# Mutating a nanobody against a bacterial HMA domain-containing protein

The target is a bacterial HMA domain-containing protein: MSIKIKVNGMSCGHCKDRVEKGLAQLSGVKAVRVDLKAGTAEVEGDVTDDTLRTAIDDLGYTYGGHV

The starting nanobody, numbered sequentially along its chain, is: EVQLLESGGGLVQAGDSLRLSCAASGRTDSIYAMGWFRQAPGKEREFVAAITSSDGSTYYADSVKGRFTISRDNAKNTVYLQMNSLKPEDTAIYYCAAENWYRAVPNFSTSAYNYWGQGTQVTVSS

The two are predicted to dock like this:
């Protein structure tokens, strides 16, 4: 299963790395790819929207829903 | 976009060594792993070796472990495959591949790799 989510607030050069590593540690996540220009994260694996929202909020960004 | 260019293939005798090179260009900051696959005539493309960008961990197929060594020159965005004690069974087209997905658990299937080189022929005669 693969989903793409909007992540608002990724304004720094290290934001991509922080989000990728933060989401990859979640149970059920197999791979992550962040696009800073689009403000999105693509997540491959078996993971819920609530889990993704919580993780994005904990990292200090804003969960913007499915793209 | 990432471009991969292999070099170093050729014809050698059994027991010889060869070193393959793969130079990456383009958006190389998005690469999380680079590796080598090979395809012998009539067979499917198979994993040979990989090296991660994160910590430089190396991985090898059982058939090449102990004989092949993958290494990386970060300044040149180039990976190398040192192939020692070559056997006729190593005859194949060797492809460089790169992955632009971050994975906590490595994946060695062809489907995990997004970028591929054109391939370089290695022929080992008996």
């Amino acid at each position: 299963m693969s989903i793409k989510i909007k992540v608002n607030g990724m304004s720094c050069g290290h934001c991509k790395d922080r989000v990728e590593k933060g989401l990859a540690q979640l149970s059920g996540v197999k791979a992550v790819r962040v696009d800073l220009k689009a403000g999105t994260a693509e997540v491959e694996g078996d993971v819920t929207d609530d889990t993704l929202r919580t993780a994005i909020d904990d990292l200090g960004y804003t969960y913007g829903g499915h793209v | 976009e990432v471009q991969l260019l292999e070099s170093g293939g050729g014809l050698v005798q059994a027991g010889d060594s060869l070193r393959l090179s793969c130079a990456a260009s383009g958006r190389t900051d998005s690469i999380y792993a680079m590796g080598w696959f090979r395809q012998a005539p009539g067979k499917e493309r198979e994993f040979v070796a990989a090296i991660t960008s994160s910590d430089g961990s190396t991985y090898y197929a059982d058939s090449v472990k102990g004989r092949f060594t993958i290494s990386r020159d970060n300044a040149k965005n180039t990976v190398y495959l040192q192939m020692n004690s070559l056997k006729p069974e190593d005859t194949a087209i060797y492809y460089c591949a790169a992955e632009n997905w971050y994975r906590a658990v490595p994946n060695f299937s062809t489907s995990a790799y997004n970028y591929w080189g054109q391939g370089t022929q290695v022929t080992v005669s008996s």

Every structure and outcome here reflects how a prediction model sees the interface, and none is a lab measurement.

## W101E/Y102H

This mutant replaces two aromatic residues in CDR3. The starting nanobody has no reliable placement on the target, so neither has contacts we can assign. If we introduce W101E/Y102H, what we see is looser predicted binding. The mutant cannot be placed either, which leaves the loss unexplained. The starting sequence remains our template, the design on which mutations are made.

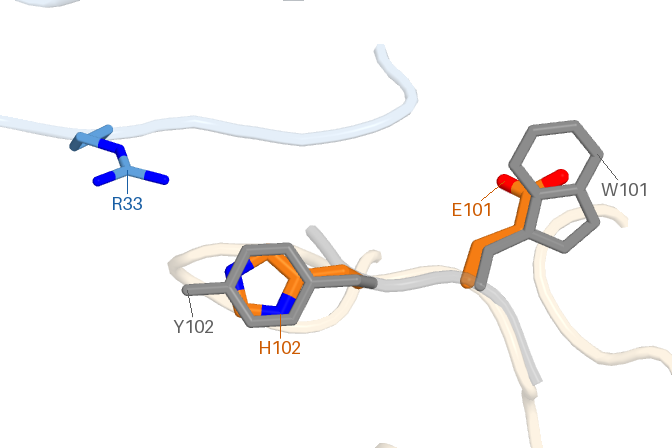
W101E/Y102H near target R33, with the old binder laid onto the new pose, old side chains gray, new ones orange and target residues blue. Dashes in these pictures mark polar contacts in a single prediction; the text counts only contacts that most of the models share.

## S30M/Y102R

S30 sits in CDR1 and Y102 in CDR3, both without defined partners. In this binder, S30M/Y102R greatly boosts predicted binding, and the mutant becomes the template.

A clear pose emerges, with M30 lying against target R33 and D35. R102 forms a salt bridge with D17 on the target's helix, rests along its E20 and K21, and makes a main-chain hydrogen bond to V32 on the neighbouring target strand. A long, positive side chain plausibly suits this acidic patch, although either mutation could be driving the gain.

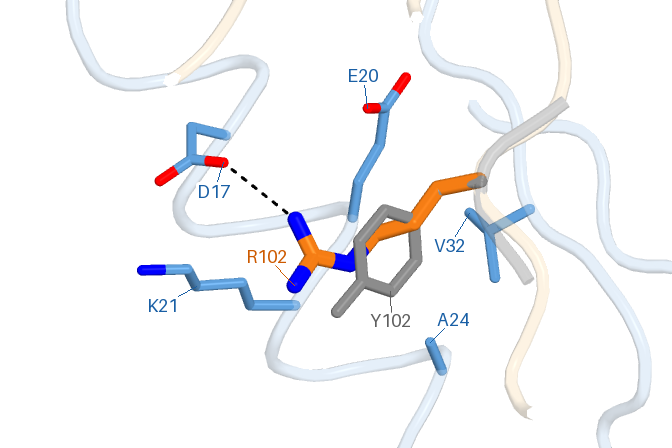
Y102R beside target D17, E20, K21, A24 and V32.

## Y32V/R102K/R103L/A104T

Binder Y32, in CDR1, grazes target E20, while R102 holds the helix. Further along CDR3, R103 brushes target K30 and A31, and A104 pairs its backbone with that of K30. With all four mutations present, the binder's hold is predicted to loosen sharply. The pose becomes uncertain, so the damage cannot be traced to a particular contact, and we keep the template.

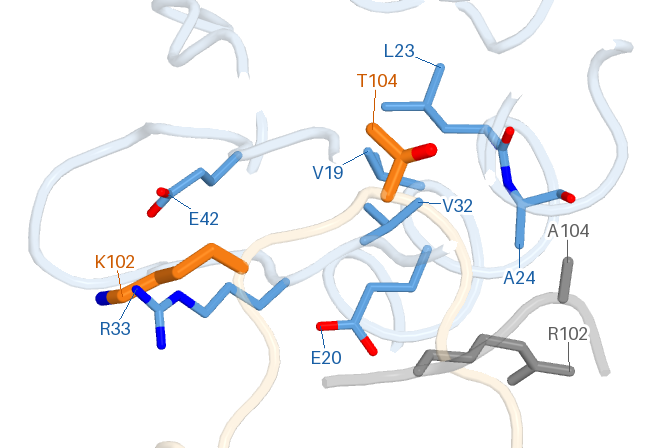
R102K and A104T laid onto the template's pose, near target E20, A24, V32 and R33.

## M30R/R102N

M30 covers target R33 and D35, and R102 reaches target D17. In the model, M30R/R102N strongly disfavors binding, and the template stays. No dependable pose remains. Arginine at binder position 30 might be repelled by target R33, and asparagine may cover too little of the helix, but both are inferences from the template's geometry.

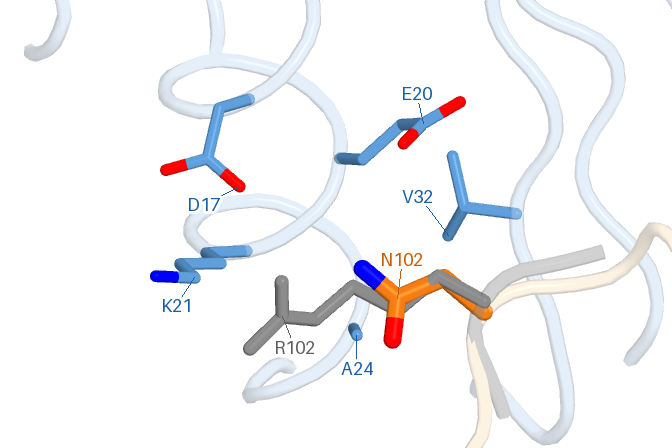
R102N with target D17, E20, K21, A24 and V32.

## N100T/A104V

In CDR3, N100 hydrogen-bonds to target R33, and A104 sits against target K30, their backbones bonded. Edited by N100T/A104V, the nanobody is expected to bind more strongly, and both mutations carry forward.

T100 retains the bond to R33. V104 keeps the K30 contacts and also reaches target A24, so its branched side chain probably fills a little nonpolar space that alanine leaves open. Elsewhere, binder R27 settles against target K37, and binder W101 loses touch with target E44. The valine is an attractive explanation, but it is not tested alone.

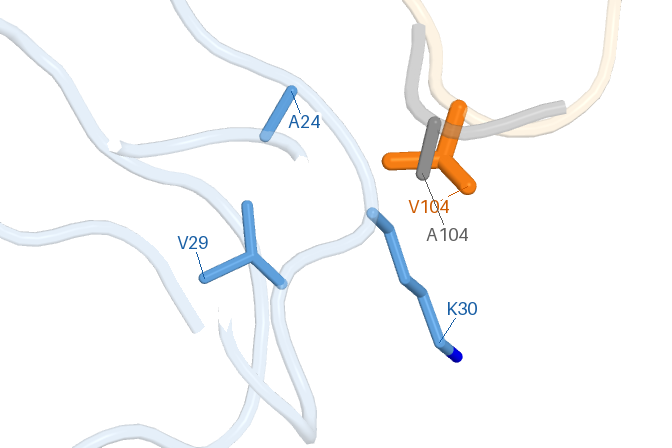
A104V next to target A24, V29 and K30.

## W101F/R102K

W101 spreads over A31, V32, R33 and E42 on the target's strands, while R102 bridges to target D17. After W101F/R102K, the modelled interface is much less stable, so the template stands.

F101 touches the same residues plus target E44. K102 keeps the backbone bond and lies against target E20 and A24, but gives up D17 and K21. Both mutations look conservative, yet the smaller ring may cover the strands less well, and lysine may fit the helix less closely.

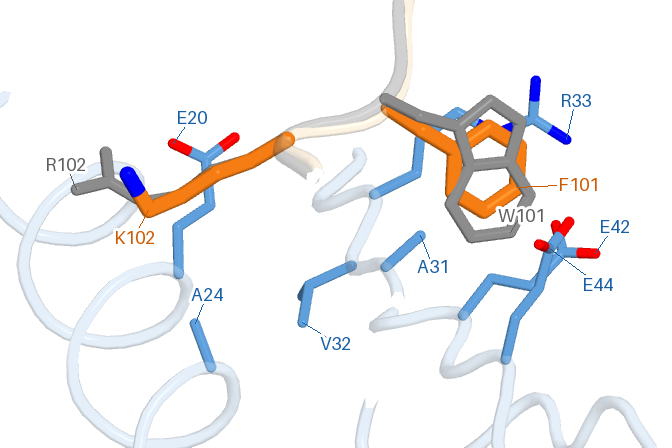
W101F/R102K among target E20, A24, A31, V32, R33, E42 and E44.

## M30S/W101F

M30, which leans on target R33 and D35, reverts to serine, while W101 on the strands becomes phenylalanine. Introducing M30S/W101F gives much looser predicted binding, and neither mutation is kept.

S30 makes no lasting contact, and binder R27 leaves target K37, although binder R103 now rests on target A31. F101 has the same partners as tryptophan. Weaker CDR1 packing is the visible loss, and reduced ring area may add to it.

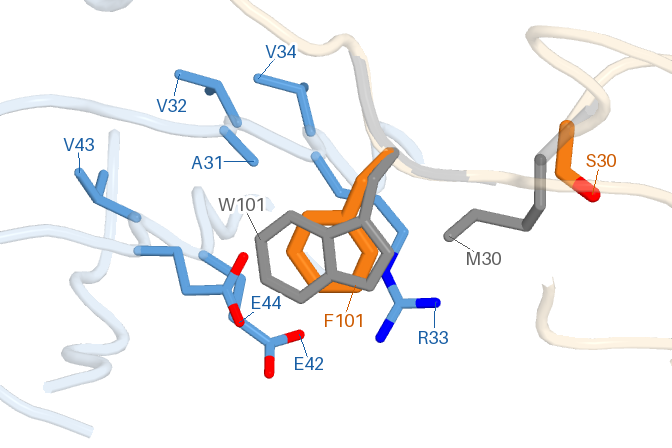
M30S/W101F with target A31 to V34 and E42 to E44.

## Y32E/A33E/E99D/N114Q

Binder Y32 only skims target E20, and A33 in CDR1 and E99 and N114 in CDR3 have no consistent target partners. In this binder, the four mutations together boost predicted binding, giving us a new template.

E32 forms a salt bridge with target K16, at the price of sitting near the like-charged E20. E33 and D99 stay off the target, and Q114 just reaches target R33. In this template, binder R27 also bridges to target D35, and R102 to target E20 as well as D17, though close to the positive K21. Better charge pairing is a likely reason, without any one mutation proven responsible.

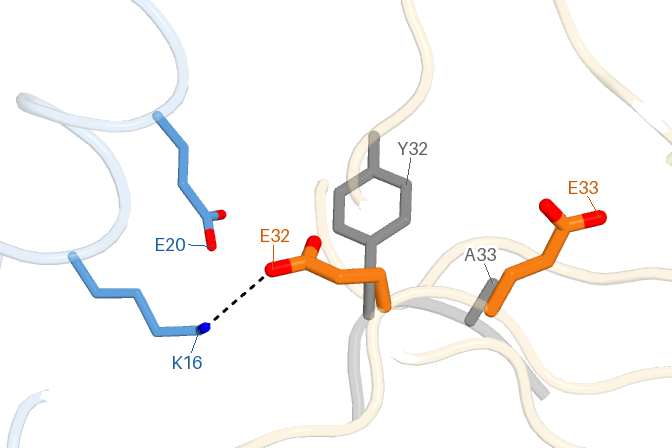
Y32E and A33E with target K16 and E20.

## R27K/R102H/R103K/V104I

R27 in CDR1 engages target D35 and K37, and R102 pairs with target D17 and E20. R103 is peripheral, and V104 nestles against target A24 and K30. With these four mutations in place, the computed hold loosens greatly, and the template is unchanged.

K27 loses steady contact, and H102 keeps the backbone bond and E20 packing but no salt bridges. K103 and I104 behave much like their predecessors. Losing charge pairs in both loops at once may be what costs so much.

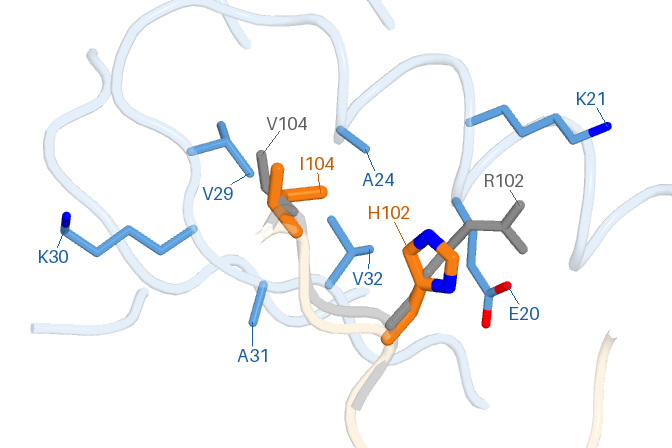
R102H and V104I near target E20, K21, A24, K30 and V32.

## R102H/V105W

Here the salt-bridging R102 changes along with V105, a CDR3 residue in glancing contact with target K30. R102H/V105W has a roughly neutral influence on predicted binding, so the template is retained.

H102 still lies on target E20 and bonds to the backbone of target V32, while W105 finds no stable partner. The arginine's salt bridges therefore seem dispensable in this setting, unless tryptophan compensates in a way the contacts do not reveal. Histidine alone probably does not account for the previous mutant's loss.

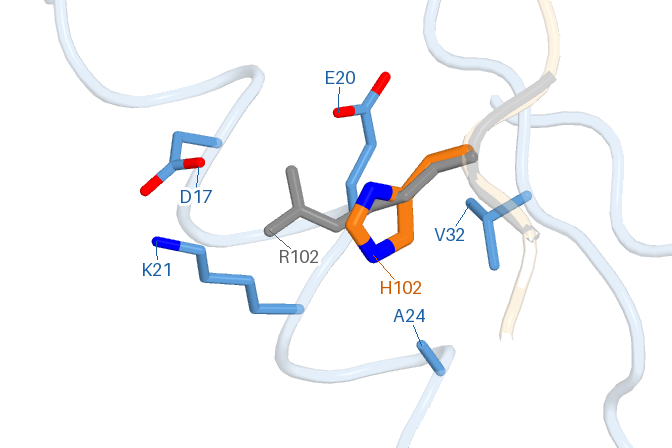
R102H beside target D17, E20, K21, A24 and V32.

## D29Y/W101A/R102D/V104Q

D29 in CDR1 lightly touches target K16, while W101, R102 and V104 span the target's strands and helix. With these four mutations, the nanobody is predicted to bind far less strongly, and we stay with the template.

The model can no longer settle on a pose. Alanine removes the aromatic surface, aspartate would bring negative charge toward target D17 and E20, and glutamine would put a polar group beside target A24. Any of these could contribute.

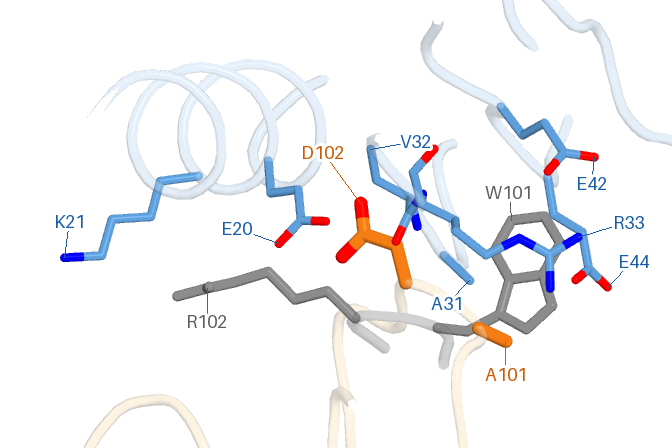
W101A and R102D laid onto the template's pose, near target E20, K21, V32, R33 and E42.

## M30H/E32Y

Within CDR1, M30 rests on target R33 and D35, and E32 pairs with target K16. The interface after M30H/E32Y is predicted to be less stable, and the mutant is set aside.

H30 keeps only D35, Y32 has no regular contact, and binder R27 slips off target K37. The loop seems to lose both packing and a useful charge pair.

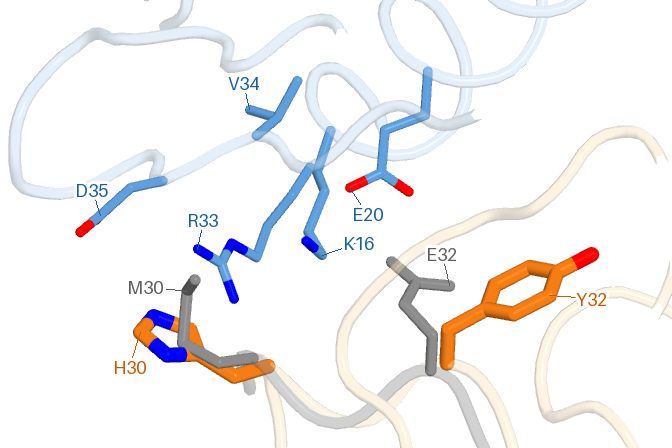
M30H/E32Y with target K16, E20, R33, V34 and D35.

## E32P/W101F

This mutant alters E32, the partner of target K16, and W101 on the target's strands. If we introduce E32P/W101F, we see far looser computed binding, so the template remains.

P32 offers the target no steady contact. F101 keeps the tryptophan's partners and adds target E44, which also gains a salt bridge from binder R103. Those additions are apparently outweighed, perhaps by the lost K16 pairing, proline's constraint on the loop or the smaller ring.

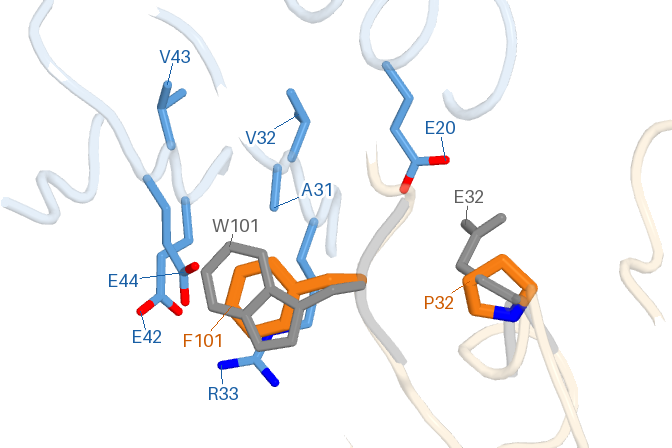
E32P/W101F near target E20, A31, V32, R33, E42 and E44.

## E32H/R102L

Both residues make salt bridges to the target's helix, E32 with K16 and R102 with D17 and E20. In this binder, E32H/R102L leaves predicted binding about the same, and the template is not replaced.

H32 touches and hydrogen-bonds to target E20. L102 lies along target E20 and K21 with the backbone bond intact. The salt bridges go, but so do the close approaches between like charges. That relief, with leucine's packing and histidine's bond, may balance the loss.

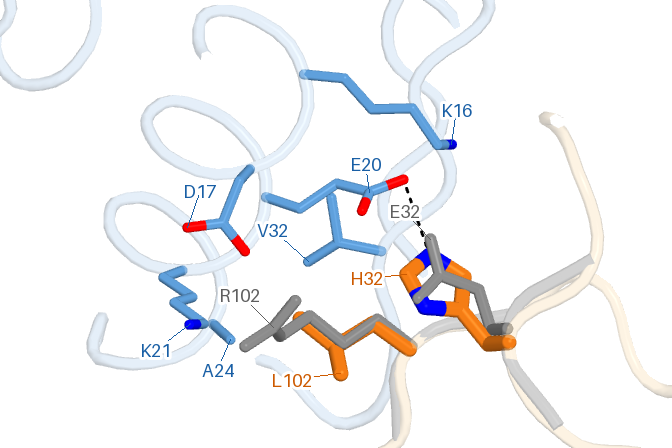
E32H/R102L with target K16, D17, E20, K21, A24 and V32.

## R27A/W101F/R102Q/R103T

R27 holds target D35 and K37, W101 covers the strands, R102 lies on the helix, and R103 skirts target K30, A31 and E44. Once all four are mutated, the binder's hold is expected to loosen severely, and nothing carries forward. There is no trustworthy pose to inspect, but weakening several anchors together is a reasonable explanation.

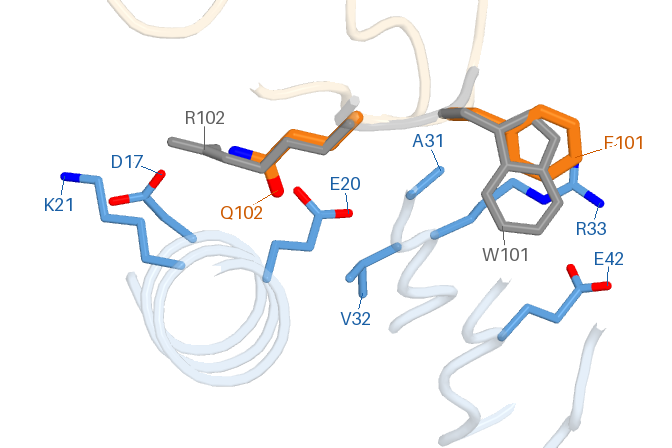
W101F and R102Q laid onto the template's pose, near target D17, E20, K21, V32, R33 and E42.

## R27T/R102T

These arginines meet separate acidic sites on the target, R27 at D35 and R102 at D17 and E20. R27T/R102T heavily disfavors binding in the model, so the template keeps both.

T27 has no persistent contact, and binder M30 also loses D35. T102 hydrogen-bonds to E20 and preserves the backbone bond, but no longer packs along the helix as histidine and leucine do. Threonine is probably too short for one or both sites.

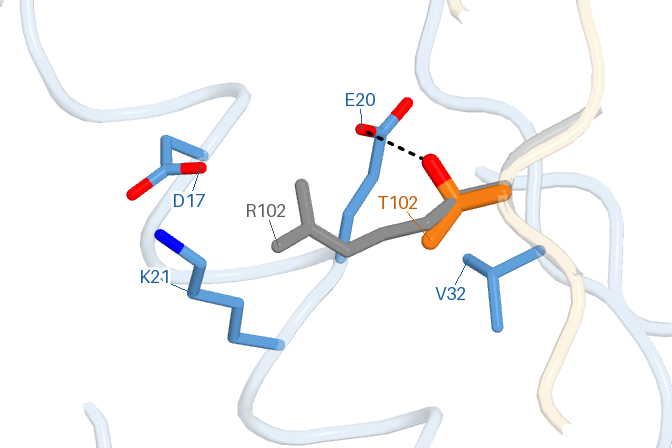
R102T beside target D17, E20, K21 and V32.

## D29N/T100S

D29 grazes target K16, and T100 hydrogen-bonds to target R33. Edited by D29N/T100S, the nanobody is predicted to bind less strongly, and the template stays.

N29 and S100 reproduce those contacts, so the contacts do not explain the decline. Lost attraction to K16, or a more mobile loop without threonine's methyl group, are only possibilities.

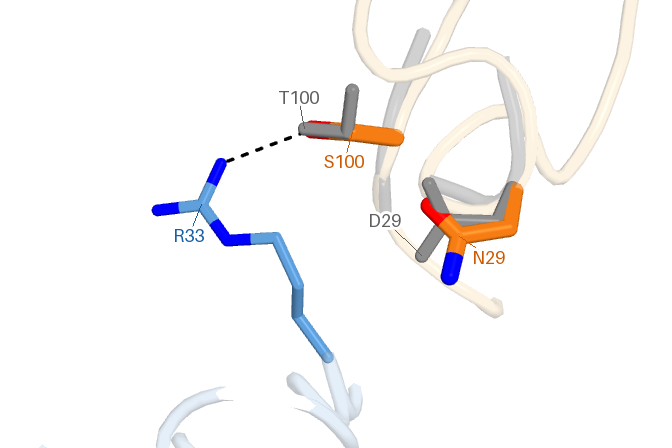
D29N/T100S with target R33.

## D29Y/W101F/R102K/Q114F

D29 and Q114 sit at the margins, by target K16 and R33 respectively, while W101 and R102 occupy the strands and helix. After these four mutations, the computed interface is far less stable, and the template is kept.

Y29 meets target K37, which binder R27 gives up, and F114 stays marginal. F101 adds target E44, and binder R103 engages target A31 and E44. K102 retains only E20 packing and the backbone bond. The result echoes W101F/R102K, suggesting that the added contacts cannot make up for that pair.

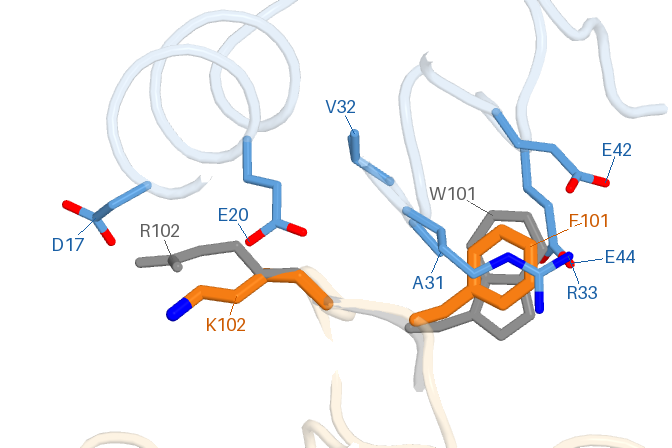
W101F and R102K among target D17, E20, A31, V32, R33, E42 and E44.

## What this target wants from a binder

The best design carries S30M/Y32E/A33E/E99D/N100T/Y102R/A104V/N114Q. It has a confidently modelled interface and far stronger predicted binding than the start.

Its sequence is: EVQLLESGGGLVQAGDSLRLSCAASGRTDMIEEMGWFRQAPGKEREFVAAITSSDGSTYYADSVKGRFTISRDNAKNTVYLQMNSLKPEDTAIYYCAADTWRRVVPNFSTSAYQYWGQGTQVTVSS

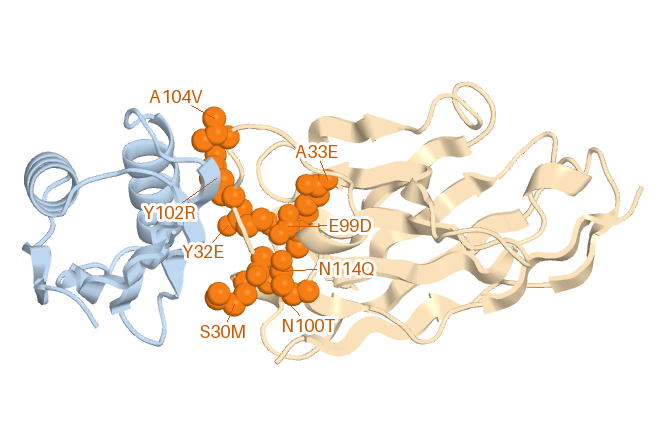
The whole final complex, with the target pale blue, the binder pale orange and side chains that differ from the start as orange spheres.

The predictions favor a CDR3 that bonds its backbone to target V32 and K30 through binder positions 102 and 104. Around those bonds, they favor threonine at 100 for target R33, tryptophan at 101 across the strands, and a small branched hydrophobe such as valine at 104 beside target A24. Position 102 appears to need enough side chain to pack against target E20. Arginine does so and adds salt bridges, but histidine and leucine are each tolerated alongside a second mutation.

In CDR1, the predictions favor arginine at 27 for target D35 and K37, methionine at 30 over target R33 and D35, and a polar residue at 32 that engages the helix, such as glutamate facing target K16.

They argue against short polar or acidic residues at binder position 102, and against giving up the CDR1 contacts. Conservative swaps also deserve caution: every mutant containing W101F or R102K is predicted to bind much more weakly, although neither mutation is tested alone.